User: The target is the calcium/calmodulin-dependent protein kinase II association-domain domain-containing protein from Chlorobiaceae.

Target sequence, possibly a single domain: MTHFKTAEEILFGWVTRVCSANPDEIAALYHENAVLIPTFSPHTVMGPVAIREYFAQLATREGMGVRLHSKALRKHILSDSISTISGIYSFEFEVDGVLLSFPSRFSFVVDITQPKPIIHHHSSQVPRNLS

Starting nanobody, numbered sequentially: EVQLVESGGRLVRTGGSLRLSCAASGRTFDDEYVGWFRQAPGKEREVVAAILWSINVTWHADFVKGRFTISRDNAKNTVYLQMNSLKPEDTAVYYCAASNGISSFKSIHYWGQGTQVTVSS

Co-folded model of the target and the binder:
Amino acid sequence: MTHFKTAEEILFGWVTRVCSANPDEIAALYHENAVLIPTFSPHTVMGPVAIREYFAQLATREGMGVRLHSKALRKHILSDSISTISGIYSFEFEVDGVLLSFPSRFSFVVDITQPKPIIHHHSSQVPRNLS
Amino acid sequence: EVQLVESGGRLVRTGGSLRLSCAASGRTFDDEYVGWFRQAPGKEREVVAAILWSINVTWHADFVKGRFTISRDNAKNTVYLQMNSLKPEDTAVYYCAASNGISSFKSIHYWGQGTQVTVSS
Repeated sequence: MTHFKTAEEILFGWVTRVCSANPDEIAALYHENAVLIPTFSPHTVMGPVAIREYFAQLATREGMGVRLHSKALRKHILSDSISTISGIYSFEFEVDGVLLSFPSRFSFVVDITQPKPIIHHHSSQVPRNLS
Repeated sequence: EVQLVESGGRLVRTGGSLRLSCAASGRTFDDEYVGWFRQAPGKEREVVAAILWSINVTWHADFVKGRFTISRDNAKNTVYLQMNSLKPEDTAVYYCAASNGISSFKSIHYWGQGTQVTVSS
């Protein structure tokens, strides 16, 4: 069982697991009742089977990973066990040998007392400029 | 550029302990993902533990949680892996790695040469 001490550990653990392309290990971070609103699907994803499947599809992209922009991190401590951590990361993968980057705004709600600490995860692409 | 040199791999018995070191030269770490990976014969390379240097946040794979601890010495530009309660399943070549940003294993910019850890039953 995984024991996390901080929201930052959970976030970095998530980043590392996405970069390892291991959908079982990624999904293991999500609480059984977690809500995922993911970057690359218009649908809210709930339940361990659906969450695992989303990350399995994500992992098929060549060179898939996440670059965390650590200076953009913001944390809000709600209680001794519950925090939010938000910021910007970029999903990256290769197309025809060229690394593409998809900056995304994210928020996690986490409970550090849970072995599967991610309660809520919202991730969306940074809006395009209108000008 | 960065050069990574691992040391400390050796033969130990089940239940034993070992500390691996990885010294970086060329420049200091700052906003890098630095980690320990391992590869057993016939298996894919897997991440064991990692640290995001700039904010000193660590992560450990579930299969080593409670037994292995990654740490850093910022002054020496060195990352460590303290390995306790070793099992035969931990037998592998252990690699230190660093990247200026992480997207996949293929995007890791700097790899050490590896150090062999062998755990006898």

Every structure and outcome here is a computed prediction, not an experimental measurement.

What does G101->D in the binder's CDR3 do?

Expert: The starting design has no reliable pose, so G101's contacts are unknown. The swap is expected to hurt. The variant cannot be placed either, which leaves the loss unexplained. The starting design remains the baseline.

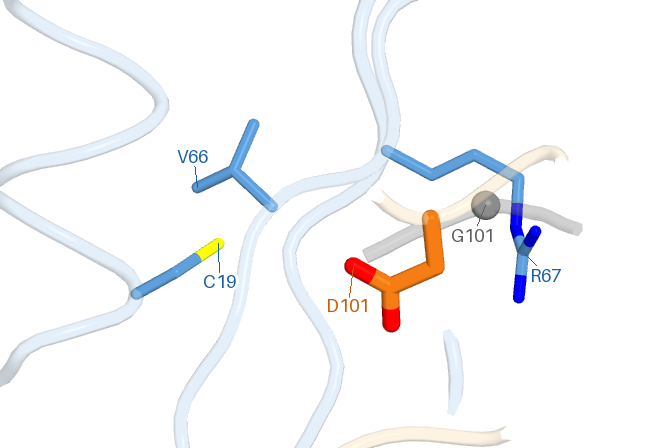
G101->D near target C19, V66 and R67, with the old side chain gray, the new one orange and target residues blue. In every panel, a dashed line is a polar contact in that particular model; only those that persist from model to model count as bonds in the text.

User: What about D31->I in CDR1?

Expert: D31 likewise has no known partners. The prediction is essentially unchanged, and the pose stays uncertain. The swap is not kept.

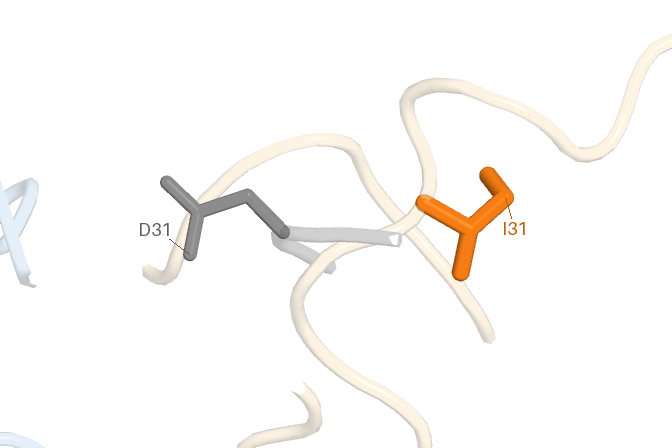
D31->I, with the old binder laid onto the new pose and no target residue close enough to draw.

User: And L52->N in CDR2?

Expert: L52's contacts are also unknown. This variant comes out ahead in the prediction and becomes the baseline. A defined pose emerges, with N52 resting against F12 on a target helix. A compact polar side chain may suit this spot better than leucine.

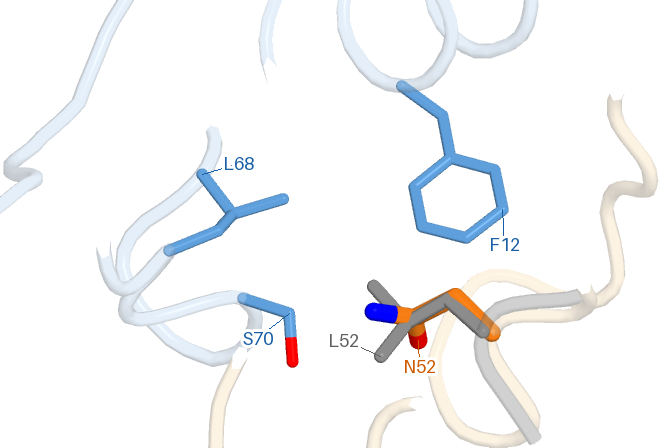
L52->N beside target F12, L68 and S70.

User: How does G101->Q fare on that baseline?

Expert: G101 just grazes target R67. The predicted effect is strongly negative, and the pose becomes unreliable. Glutamine may need more room than the loop has beside the target strand.

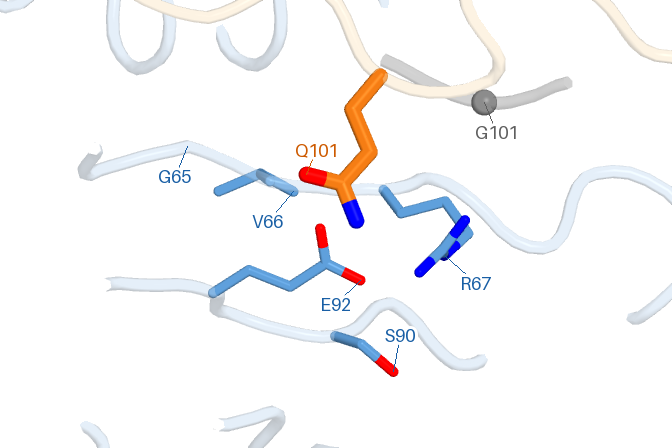
G101->Q laid onto the earlier pose, near target G65, V66, R67 and E92.

User: What happens with V57->H + T58->Y in CDR2?

Expert: V57 lies against target E8, E9 and F12, while T58 brushes E9 and F12. The pair is predicted to weaken binding greatly. No dependable pose remains. Two larger rings could crowd the helix, though neither swap can be blamed individually.

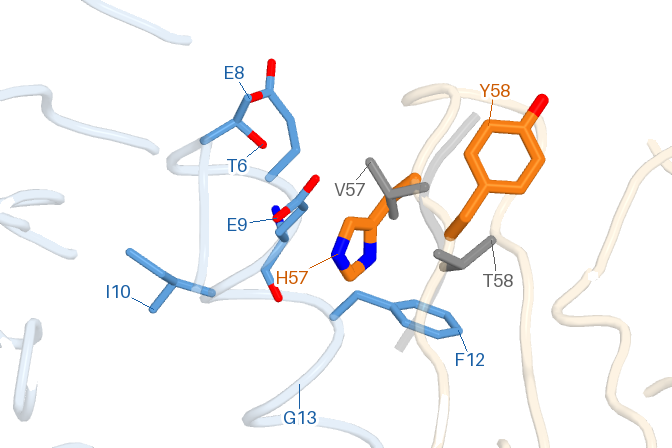
V57->H + T58->Y near target E8, E9, F12 and G13.

User: And N52->L + V57->Y?

Expert: Both binder residues contact target F12, and V57 also meets E8 and E9. The variant comes out far behind in the prediction, with no clear placement. It undoes the helpful asparagine and adds bulk beside the helix, and either or both could matter.

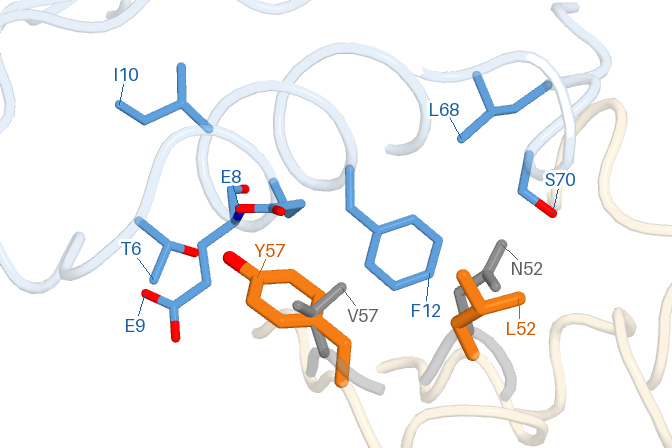
N52->L + V57->Y laid onto the earlier pose, near target E8, E9, F12 and S70.

User: What does S103->G do in CDR3?

Expert: S103 lightly touches target C19, G65, V66 and E92. The swap is expected to hurt, so serine stays. The pose turns uncertain, perhaps because glycine loosens a loop that has little anchoring in this baseline.

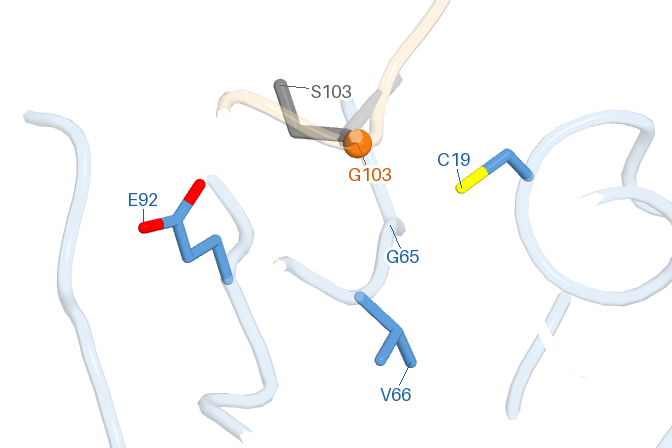
S103->G beside target C19, G65, V66 and E92.

User: How about G101->Y?

Expert: G101 has only its glancing contact with target R67. The predicted effect is negative. There is no trustworthy pose to inspect, but the aromatic ring may be hard to accommodate.

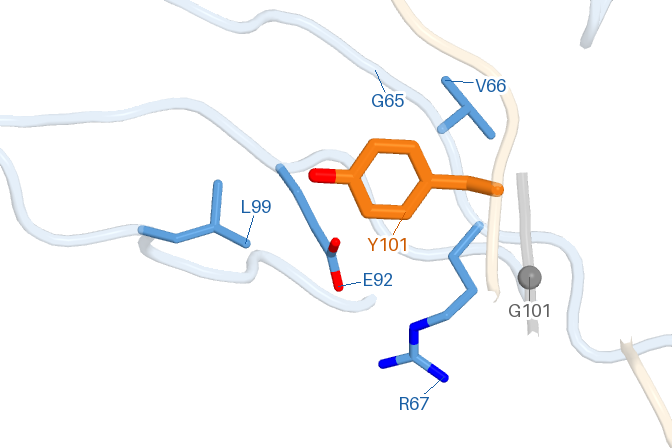
G101->Y near target V66, R67, E92 and L99.

User: And G101->K?

Expert: This replaces the same glycine at the edge of target R67, and is predicted to weaken binding sharply. The binder's position is again unresolved. Repulsion from R67 is possible, but acidic and neutral replacements also lose, which suggests size or backbone shape matters more than charge.

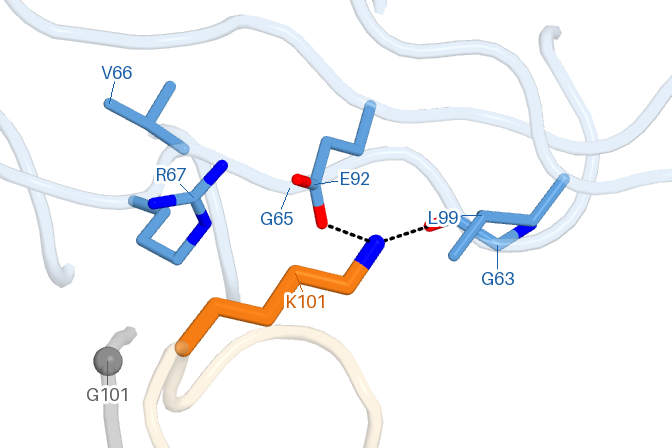
G101->K near target G63, R67, E92 and L99.

User: What about N52->S + N56->G in CDR2?

Expert: N52 leans on target F12, while N56 has no consistent partner. Together the swaps are expected to hurt badly, and no settled pose results. Serine might fill the space less well, or glycine might loosen the loop, but the effects cannot be separated.

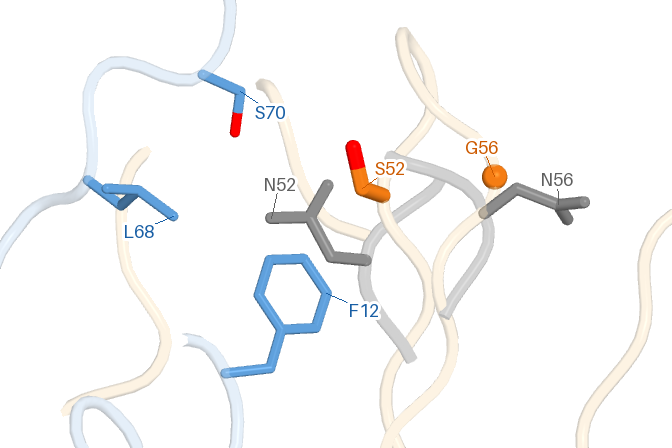
N52->S + N56->G with target F12, L68 and S70.

User: What does S107->R in CDR3 do?

Expert: S107 only skims target L99. The swap is predicted to strengthen binding and joins L52->N in the baseline. R107 forms a salt bridge with target E94, hydrogen bonds to the G63 backbone and lies against L99, although binder S104 loses its contact with G63. Arginine's length and positive charge probably let it engage partners beyond serine's reach.

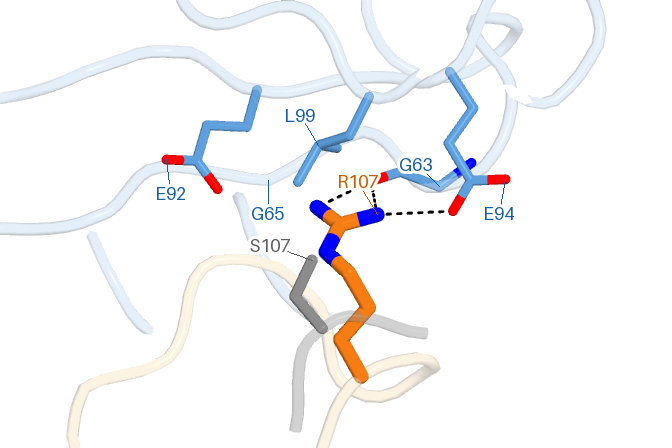
S107->R near target G63, E92, E94 and L99.

User: And S103->T?

Expert: S103 now shares a backbone hydrogen bond with target V66, hydrogen bonds to E92, and sits against V66, R67 and E92. The variant comes out about level in the prediction and is not kept. T103 retains only the E92 hydrogen bond, while binder N100 gains a backbone hydrogen bond to target R67, and binder I102 meets target V15 and C19. These gains may offset the losses.

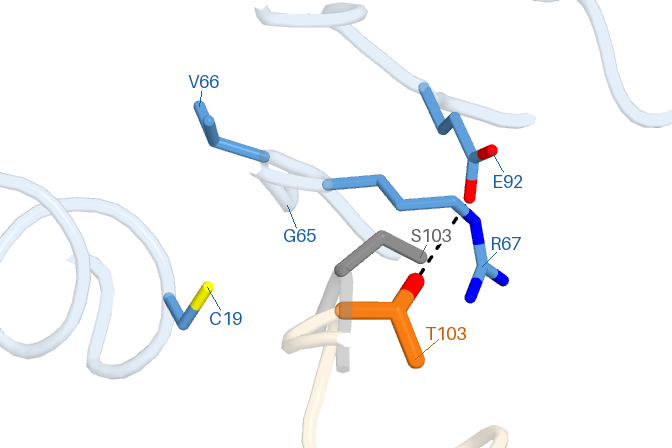
S103->T beside target C19, V66, R67 and E92.

User: How does D31->N + N52->D fare?

Expert: D31 has no stable target contact, and N52 rests on target F12. The pair comes out behind in the prediction. N31 grazes target K71, while D52 keeps F12 and hydrogen bonds to S70. In CDR3, I102 gains target R67 and K106 gains C19, but F105 loses S20. The contacts do not clearly explain the loss, though a charge beside hydrophobic F12 could be costly.

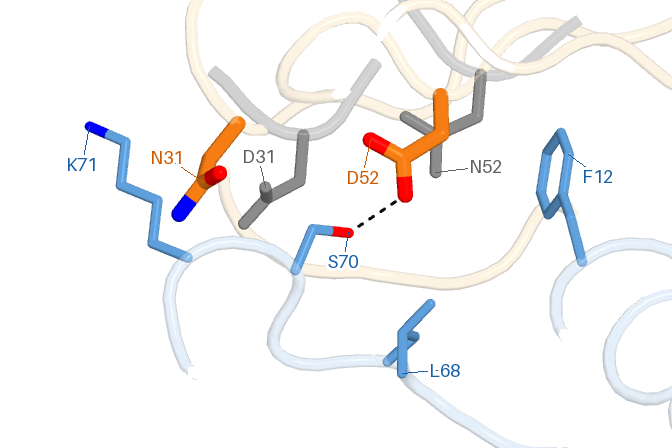
D31->N + N52->D with target F12, L68, S70 and K71.

User: What about D31->K + S103->G?

Expert: D31 still lacks a steady partner, while S103 contacts target V66, R67 and E92. The predicted effect is positive, and both swaps enter the baseline. K31 finds no lasting contact, but G103 makes backbone-to-backbone hydrogen bonds with target G65 and V66. Binder I102 gains target C19, and R107 adds a salt bridge with E92.

Glycine may let the loop lie closer to the strand. It lost on its own before R107 was present, so it may need that anchor, but a contribution from K31 cannot be excluded.

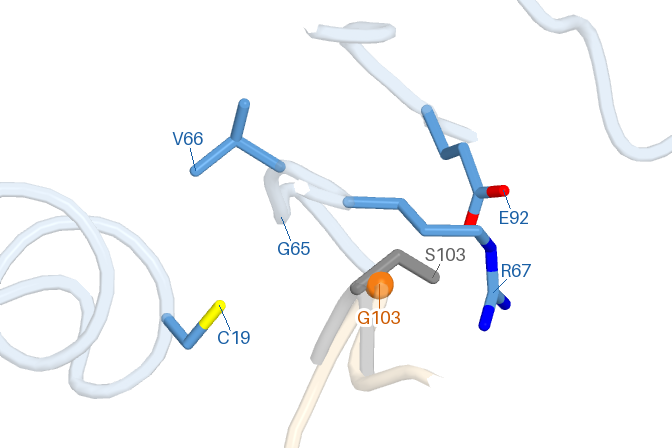
S103->G with target C19, G65, V66, R67 and E92.

User: And G103->R?

Expert: G103 pairs with the backbone of target G65 and V66. Replacing it is predicted to weaken binding. R103 forms a salt bridge with target E92, but presses against the like-charged R67 and loses the backbone pairing. Those costs seem to outweigh the bridge and the new contacts of binder V47 with target T16 and binder I102 with V15.

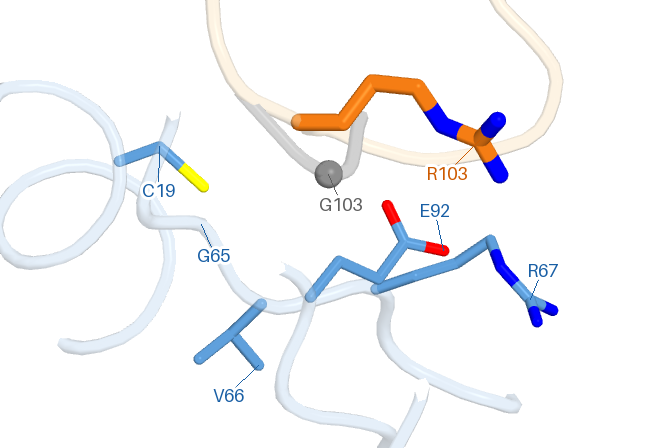
G103->R near target G65, V66, R67 and E92.

User: What does G101->A do?

Expert: In this baseline, G101's backbone hydrogen bonds to target R67. The swap is expected to hurt severely. A101 loses that bond and merely brushes V66. Binder Y33 and N100 gain contacts with target V15 and R67, but binder A50, W59 and I102 lose F12, G13 and C19, respectively. Since even a methyl group shifts the interface, the loop probably needs glycine's small size or backbone freedom.

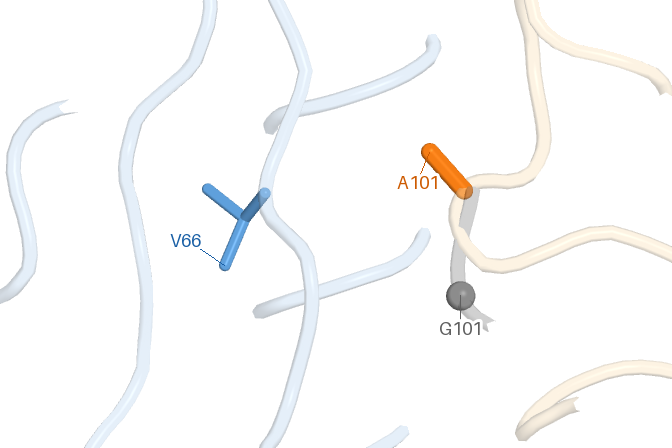
G101->A near target V66, with the old binder laid onto the new pose.

User: How about N52->L by itself?

Expert: N52 still sits against target F12. The variant falls far behind in the prediction. L52 reaches F12, L68 and S70, and binder D30, S54 and K106 gain polar contacts. However, binder W59 loses target G13, I102 loses C19, and G103 loses its backbone bond with G65. Leucine may push the binder into a poorer fit despite the added contacts.

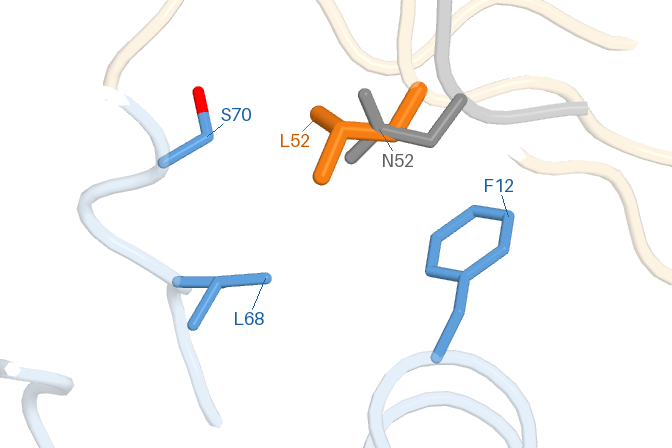
N52->L beside target F12, L68 and S70.

User: And I102->V in CDR3?

Expert: I102 rests against target C19. The swap is expected to help and is carried forward. V102 keeps C19, while binder Y33 now contacts and hydrogen bonds to target T16, and N100 gains a backbone hydrogen bond to R67. Trimming one carbon may let the neighboring residues settle closer.

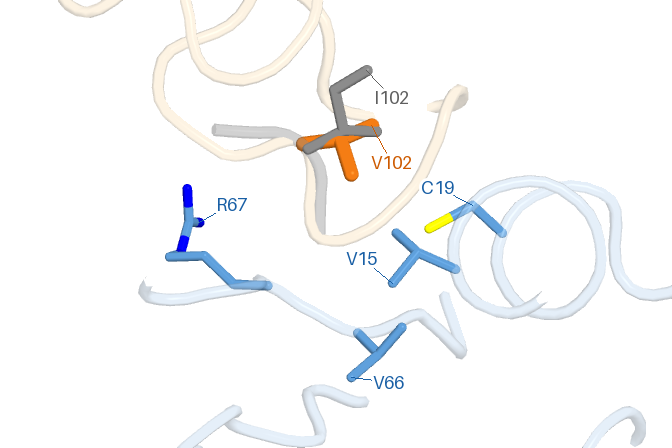
I102->V near target V15, C19, V66 and R67.

User: Which design is best overall?

Expert: The one carrying D31->K + L52->N + I102->V + S103->G + S107->R. It comes out far ahead of the start in the prediction, with a confidently modelled interface.

Final sequence: EVQLVESGGRLVRTGGSLRLSCAASGRTFDKEYVGWFRQAPGKEREVVAAINWSINVTWHADFVKGRFTISRDNAKNTVYLQMNSLKPEDTAVYYCAASNGVGSFKRIHYWGQGTQVTVSS

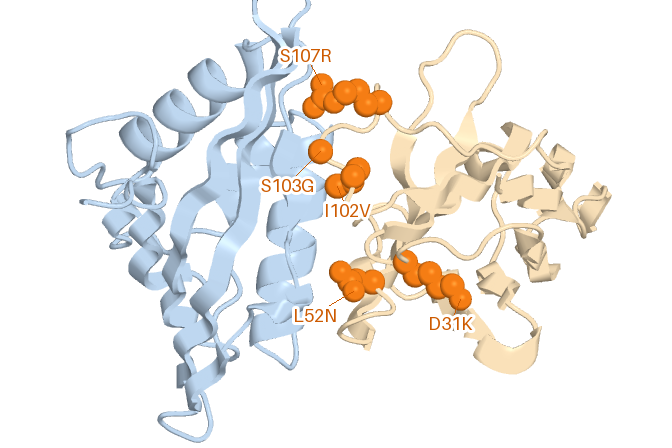
The whole final complex, with the target pale blue, the binder pale orange and side chains that differ from the start as orange spheres.

User: What does this target want from a binder?

Expert: On the target's helical face, the predictions favor mostly hydrophobic and aromatic side chains. Binder Y33, A50, V57 and W59 surround target F12, joined by a compact, neutral asparagine at 52. Y33 and W59 also cover target T16, I55 meets E8 and L73, and E32 hydrogen bonds to S70. Target C19 takes F105 and a modest hydrophobic residue at 102, with valine preferred over isoleucine.

Along the target's strands, they favor close backbone contact from CDR3. Binder N100 bonds to target R67, position 101 stays glycine, and G103 pairs with G65 and V66, though that glycine is favored only alongside K31 and R107. A long, positive arginine at binder 107 reaches target E92, E94, G63 and L99.

The predictions disfavor every replacement tried at binder 101, leucine at 52 and arginine at 103. Large rings at 57 and 58, and serine or aspartate at 52, also look risky, although they appear only in paired swaps.